Mutating a minibinder against a DUF302 domain-containing protein

The target is a DUF302 domain-containing protein from Bacillaceae.

Target sequence: MYHYVVTSEKSAAELKDALYEVVPTIQFGILGELDLMAIMQKKGVDYNQASYAFEVCNPKRAKALIDQNPLAHMFLPCKVMIYEVDGTTHIGMPRPSTQAKMLEDDMLIELAKEVEDILIGAIDQIK

Starting binder sequence: SNELIEELIELIEEEIEVFKDYAEFMAENDYLDNPEEYKKYRKELADLQNEEAIVFLDILEEVDDLDDKIFAFELMSQARQKRFEIFLAKFAAN

This is the structural model for those sequences.
Amino acid sequence: MYHYVVTSEKSAAELKDALYEVVPTIQFGILGELDLMAIMQKKGVDYNQASYAFEVCNPKRAKALIDQNPLAHMFLPCKVMIYEVDGTTHIGMPRPSTQAKMLEDDMLIELAKEVEDILIGAIDQIK
Amino acid sequence: SNELIEELIELIEEEIEVFKDYAEFMAENDYLDNPEEYKKYRKELADLQNEEAIVFLDILEEVDDLDDKIFAFELMSQARQKRFEIFLAKFAAN
Repeated sequence: MYHYVVTSEKSAAELKDALYEVVPTIQFGILGELDLMAIMQKKGVDYNQASYAFEVCNPKRAKALIDQNPLAHMFLPCKVMIYEVDGTTHIGMPRPSTQAKMLEDDMLIELAKEVEDILIGAIDQIK
Repeated sequence: SNELIEELIELIEEEIEVFKDYAEFMAENDYLDNPEEYKKYRKELADLQNEEAIVFLDILEEVDDLDDKIFAFELMSQARQKRFEIFLAKFAAN
């Protein structure tokens, strides 16, 4: 499956704060962050559902992926999304293992799966 | 046109300097001892990164020259790559 996505009873803002707190505990940092609803509204697009995009990185694991296959740059840093659809909050990510499968490198797939499982654990903890 | 591109460059330069300090803060594991400083970095970087996106979109809408639009896109892409490189380098230095 291309993605991992779960729903939450928390608001998107509550999940954003929880993501801030959990990500360092798994040795990740947030590198990029966009509030897509605020951006769209600033540009005059009528969009009223929360939508946050994050780039996250565990530097040691990212280096291991790149050392294994430099094409890992194509899917790093990892992406996490928090968004609302019809009042229901979602949190999820594209699966690093699925992205690695497109490169047909078995060791890269295994390394990417380890990162994926760590991120799933963090998402499941805060949802 | 040139004013928007200069604004984007200035935002990116400011953000990259803040990001270097943030990356060092994170590499030293100071988050647990300094939660207020961590939140301050997150707010400052989020504000700068969102403003960069807004100015970039303004360039795409308001600037007629295709080469200028391509240059703005390249600036955004280079900034993303630079953040990634800075973050990785802090752990290689430790």

All structures and binding outcomes here are computed, not measured.

What does R42Y, in the binder's second helix, do to the starting design? The candidate underperforms in silico. Arg42 lies against target Tyr20 and Ile30, hydrogen-bonds to the Ile30 backbone and forms a salt bridge with target Glu33. Tyrosine keeps only the Tyr20 contact, probably because it lacks arginine's charge and flexible reach. Only improvements are carried forward, so the starting design remains the current lead.

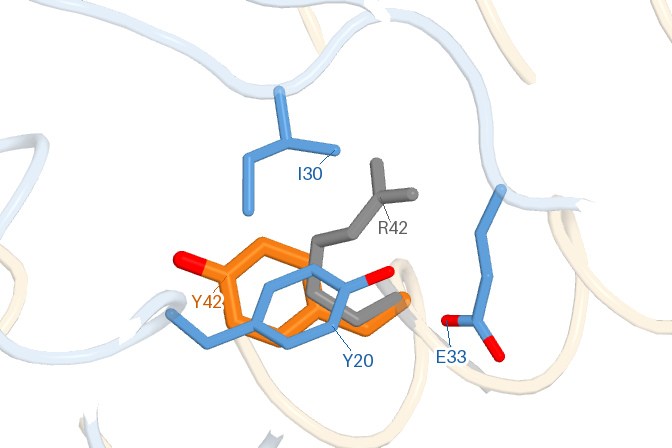
R42Y is shown near target Tyr20, Ile30 and Glu33, with the old side chain gray, the new one orange and target residues blue. Each close-up shows one of several predicted models, with close polar atoms joined by dashes; the text goes by what most predictions agree on, which may be fewer bonds.

How do M26I, R42Q, L57M and R83E fare together? They underperform in silico by a wide margin. Binder Gln42 loses the bridge to target Glu33, and Ile26 leaves target Pro24, although Met57 gains target Ile39. Binder Arg83 bonds to the target's Leu31 backbone and pairs with its Glu55, whereas Glu83 makes no lasting contact. Charge repulsion may contribute, but no mutation is isolated.

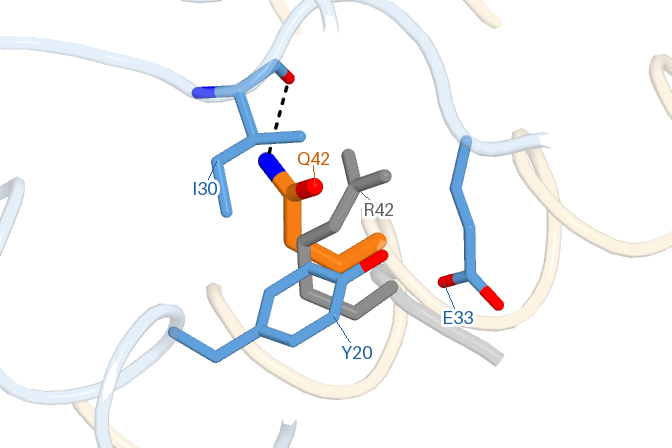
R42Q is shown with target Tyr20, Ile30 and Glu33.

What follows from F84I in the third helix? It underperforms the current lead in silico. Phe84 sits in a hydrophobic patch formed by target Cys57, Ala62, Ile66, Leu76 and Pro77. Isoleucine reaches only Pro77, suggesting that a short, branched side chain cannot fill the ring's place.

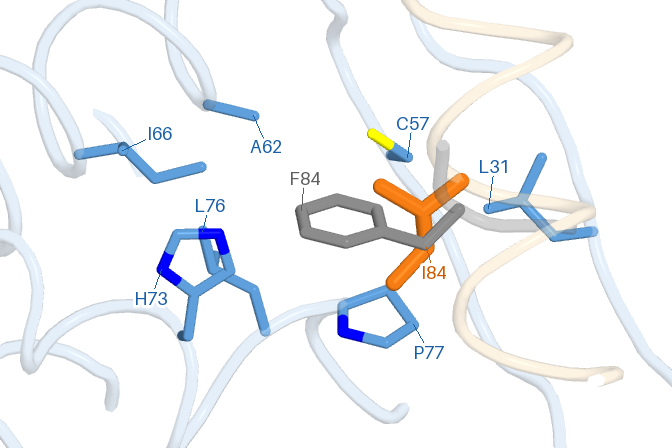
F84I is shown with target Leu31, Cys57, Ala62, Ile66, His73, Leu76 and Pro77.

What happens with N29K, E61S, R80F and F84Y? In silico, this candidate greatly underperforms. Binder Ser61 and Phe80 give up salt bridges to target Lys43 and Glu55, respectively, though Phe80 rests against target Glu55 and Pro77. Tyr84 only grazes the hydrophobic patch, and binder position 29 stays off the interface. Lost charge pairing and looser packing may both matter.

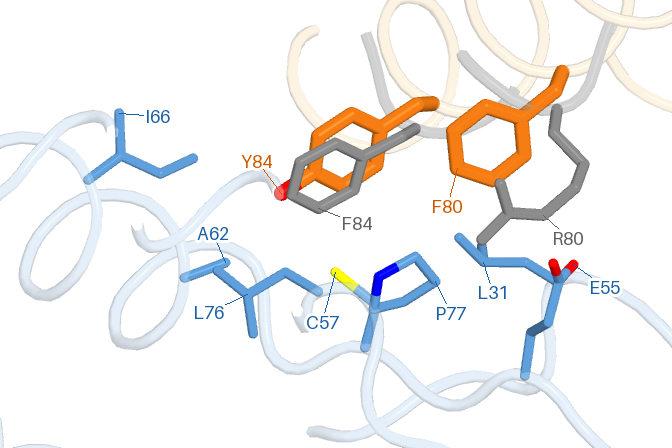
F84Y and R80F are shown with target Leu31, Glu55, Cys57, Ala62, Ile66, Leu76 and Pro77.

How does F87Y, in the third helix, compare? It outperforms in silico and becomes the current lead. Both rings lie against target Gly29, Leu31, Cys57 and Pro59. Tyrosine adds a hydroxyl capable of hydrogen bonding, but no new bond appears in this model, so the contacts leave the gain unexplained.

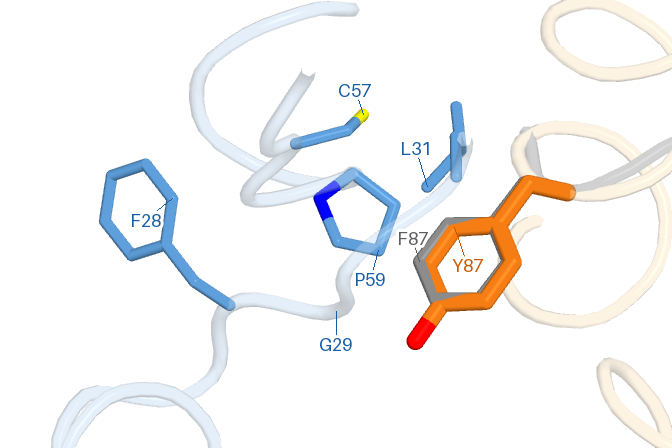
F87Y is shown with target Phe28, Gly29, Leu31, Cys57 and Pro59.

What does R42F do to this new lead? The result underperforms heavily in silico. Like tyrosine, phenylalanine keeps target Tyr20 but loses Ile30 and Glu33. Binder Tyr22 and Met26 also let go of target Ile30 and Pro24, so a rigid ring here may disturb its neighbours as well as removing a charge.

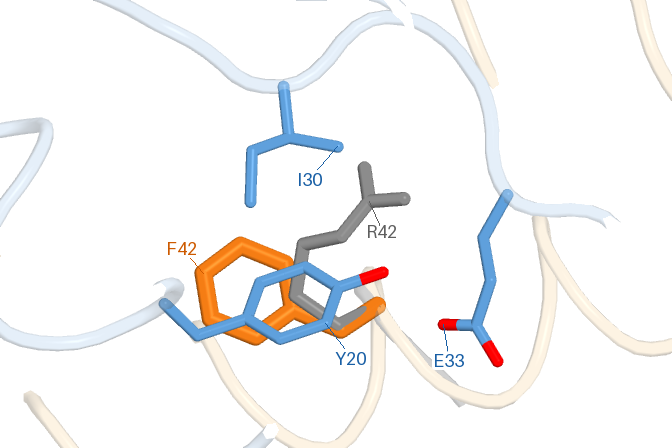
R42F is shown with target Tyr20, Ile30 and Glu33.

What is the effect of E24Q in the first helix? The candidate is about level in silico and is not kept. Binder Asn50 stops resting on target Leu34, but neither Glu24 nor Gln24 holds a contact with the target, which may be why removing this charge matters little.

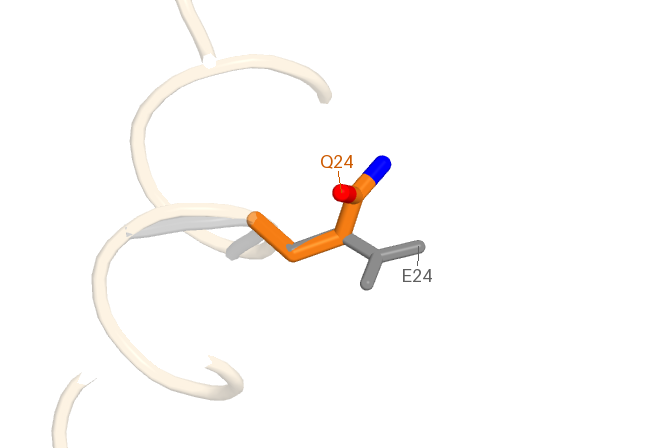
E24Q is shown with no target residue near enough to draw.

How does E61D, in the second helix, fare? It roughly matches the current lead in silico, so Glu61 stays. Both acids form a salt bridge with target Lys43, whose flexible side chain can presumably accommodate a shorter partner.

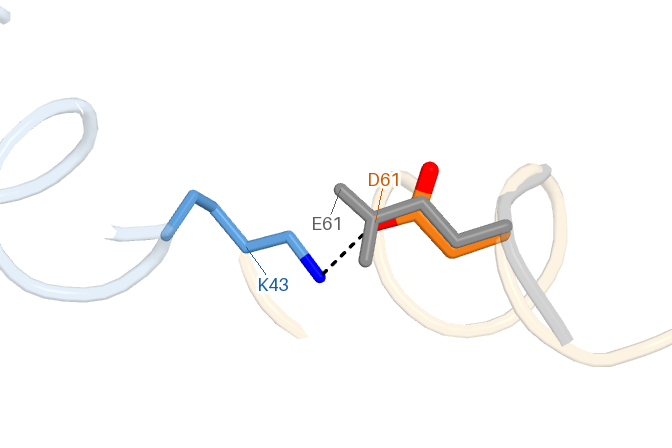
E61D is shown with target Lys43.

What comes of combining Y31D, N50S, D58E and F91L? The combination underperforms severely in silico. In the current lead, the binder's loop residue Tyr31 holds target Pro24, Asn50 meets target Leu34 and the Asp35 backbone, Asp58 pairs with target Lys43, and Phe91 covers target Pro59. The candidate cannot be placed reliably on the target, so which of these contacts fail is unknown.

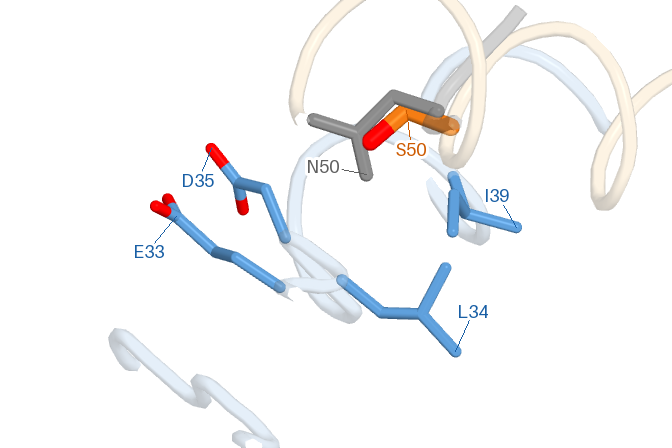
N50S is shown with target Glu33, Leu34, Asp35 and Ile39.

Where do Y38M, A46V, L57K and F91V leave the design? It underperforms by a large margin in silico. Beforehand, Tyr38 engages target Tyr20 and Pro24, while Ala46, Leu57 and Phe91 touch target Glu33, Lys43 and Pro59, respectively. A lysine beside target Lys43 could be repelled, but the modelled complex is too uncertain to show this.

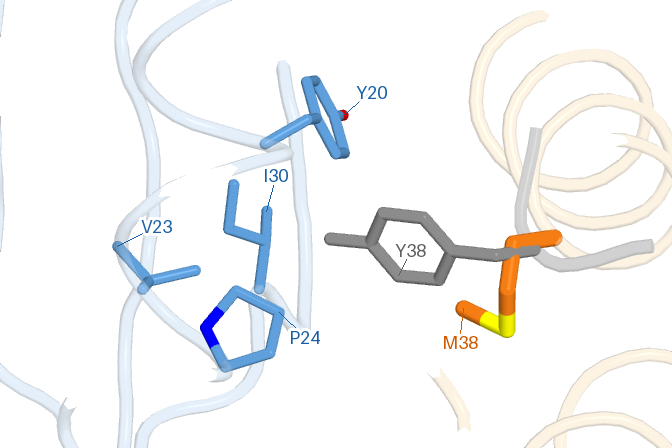
Y38M is shown with target Tyr20, Val23, Pro24 and Ile30.

What about M26L, Y31K, A46M and D58K? In silico the candidate greatly underperforms, and no dependable binding arrangement emerges. The mutations replace Met26 and Tyr31 at target Pro24, enlarge Ala46 beside target Glu33 and reverse the charge facing target Lys43. Crowding and repulsion are plausible causes, though neither is established.

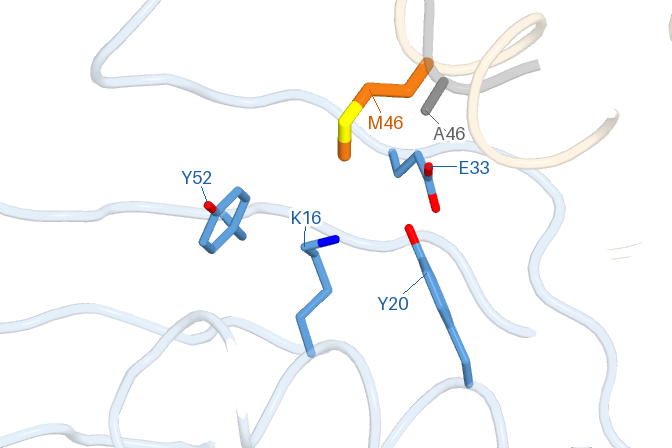
A46M is shown with target Lys16, Tyr20, Glu33 and Tyr52.

What does A92L do near the end of the third helix? It performs much like the current lead in silico and is left out. Alanine has no stable contact, while leucine reaches target Lys63. An added contact at the edge of an interface need not improve predicted binding.

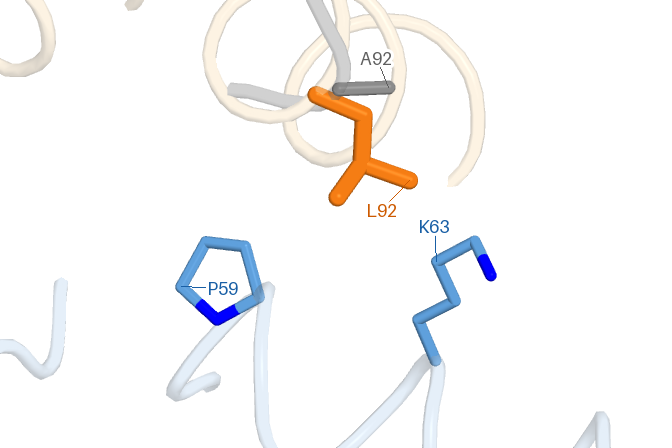
A92L is shown with target Pro59 and Lys63.

How does a candidate with Y22M, Y31P, P35I and I54V compare? It underperforms sharply in silico. Met22 loses tyrosine's hydrogen bond to the target's Ile30 backbone and only brushes that residue, while binder Tyr38 parts from target Tyr20. Pro31 still touches target Pro24 but no longer bonds to its backbone. Ile35 gains target Glu21, and Val54 keeps target Ile39 and Lys42. The lost hydrogen bonds may outweigh the new contacts.

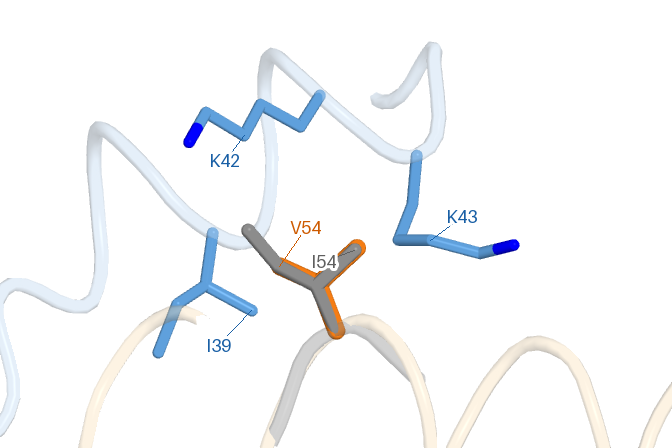
I54V is shown with target Ile39, Lys42 and Lys43.

What results from K20E, A53V, I54V and F91A? This candidate outperforms in silico, and all its mutations join F87Y in the current lead. In the second helix, Val53 settles against target Leu34 and Ile39, which alanine hardly reaches, while Val54 loosens its hold on target Ile39 and Lys42. Ala91 still meets target Pro59, and binder position 20 remains off the interface. Better hydrophobic filling by Val53 is a plausible reason, but the credit belongs to the set.

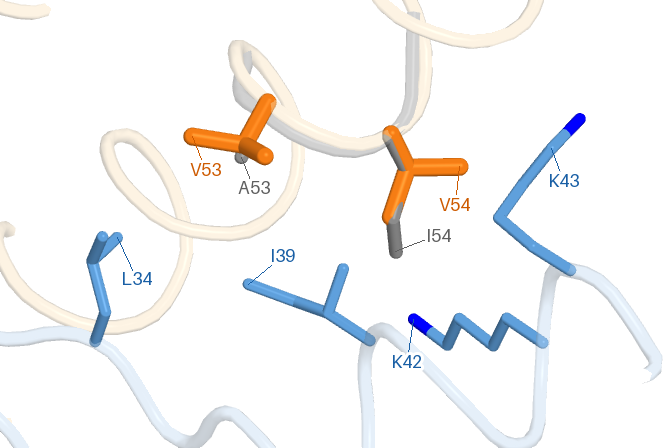
I54V and A53V are shown with target Leu34, Ile39, Lys42 and Lys43.

How does R42Y behave in this changed background? It underperforms in silico, this time by a wide margin. Tyr42 touches target Tyr20 and bonds to its backbone, but gives up arginine's links to target Ile30 and Glu33. Binder Tyr38 meanwhile loses its own bond to the Tyr20 backbone, so the new bond appears to offer little compensation.

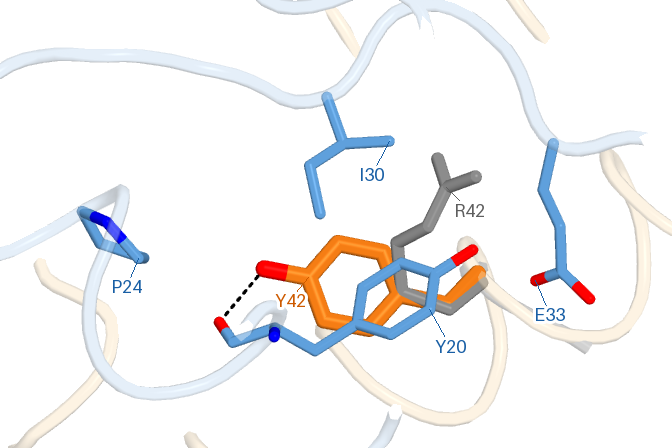
R42Y is shown with target Tyr20, Pro24, Ile30 and Glu33.

What does F84Y do on its own? In silico, it underperforms the current lead. Tyr84 retains target Leu76 and Pro77 but loses Leu31, Cys57, Ala62 and Ile66. Binder Arg42 also shifts from target Ile30 and Glu33 to Asp17. The hydroxyl probably fits poorly in this nonpolar patch, although the same substitution helps at binder position 87.

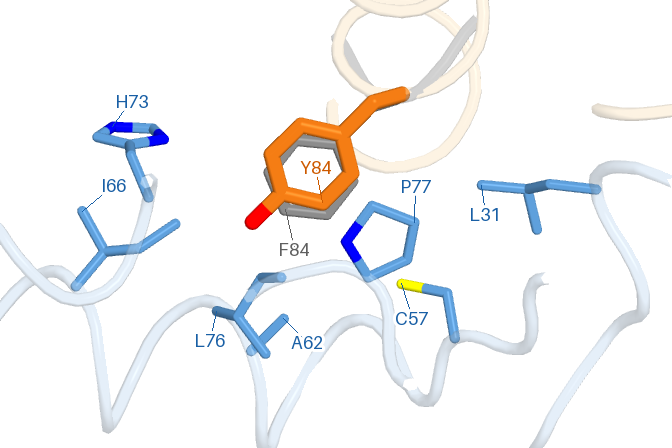
F84Y is shown with target Leu31, Cys57, Ala62, Ile66, His73, Leu76 and Pro77.

What is the outcome of Y87Q? The candidate underperforms greatly in silico. Gln87 keeps target Leu31 and Pro59 and bonds to the Cys57 backbone, but loses the ring's packing against Gly29 and Cys57. Binder Tyr22 and Arg42 also lose their bonds to target Ile30. A broad aromatic surface seems more valuable here than an added hydrogen bond.

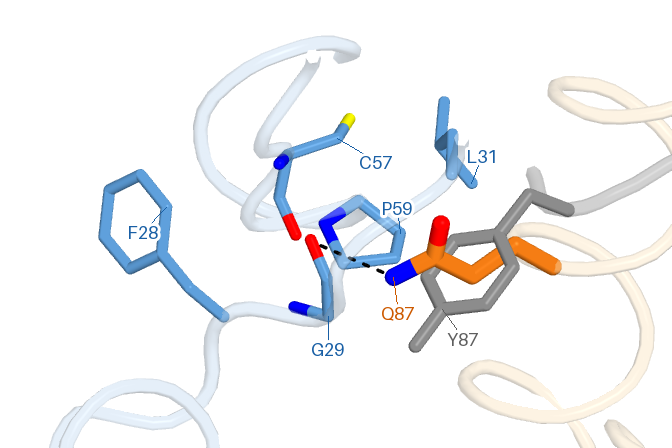
Y87Q is shown with target Phe28, Gly29, Leu31, Cys57 and Pro59.

How do N50S, D58W, E61W and R83L perform as a group? They underperform heavily in silico. Ser50 touches target Ile39 in place of asparagine's backbone bonds to target Glu33 and Asp35. The tryptophans cannot form salt bridges with target Lys43, and Leu83 loses target Leu31 and Glu55. Hydrophobic bulk appears a poor substitute for these polar links, though the individual effects cannot be separated.

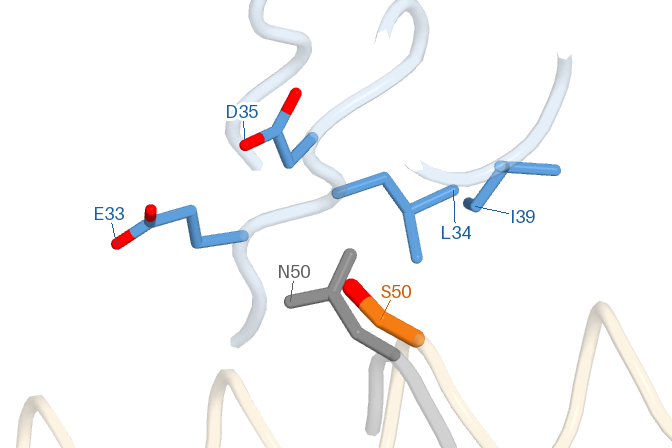
N50S is shown with target Glu33, Leu34, Asp35 and Ile39.

The best design overall carries K20E, A53V, I54V, F87Y and F91A. It outperforms the starting design in silico, and its interface is predicted with confidence.

Final binder sequence: SNELIEELIELIEEEIEVFEDYAEFMAENDYLDNPEEYKKYRKELADLQNEEVVVFLDILEEVDDLDDKIFAFELMSQARQKRFEIYLAKAAAN

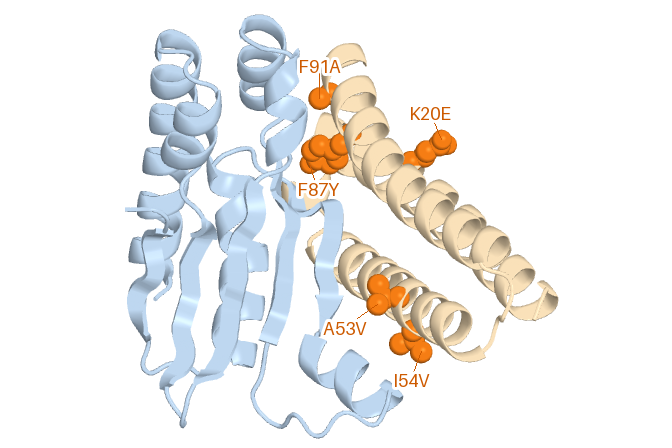
The whole final complex is shown with the target pale blue, the binder pale orange and the side chains that differ from the start as orange spheres.

The predictions favor a binder that hydrogen-bonds along the backbone of the target strand from Ile30 to Asp35, using binder Tyr22, Arg42, Gln49, Asn50 and Arg83. Of these, arginine at position 42 has the most direct support, since each single aromatic replacement underperforms in silico. They also favor rings on the binder's third helix: nonpolar phenylalanine at 84 for the patch around target Ile66 and Leu76, and tyrosine at 87 beside target Gly29 and Pro59.

Evidence for the surrounding positions comes mostly from combined mutations and is less certain. The favored design places acids at 58 and 61 opposite target Lys43, arginines at 80 and 83 opposite target Glu55, and valine at 53 against target Leu34 and Ile39. Binder Met26, Tyr31 and Tyr38 cover target Pro24, while alanine can suffice at binder position 91. The predictions argue against aromatic rings at binder position 42, isoleucine or tyrosine at 84, glutamine at 87, and combinations that strip away backbone hydrogen bonds or remove or reverse paired charges.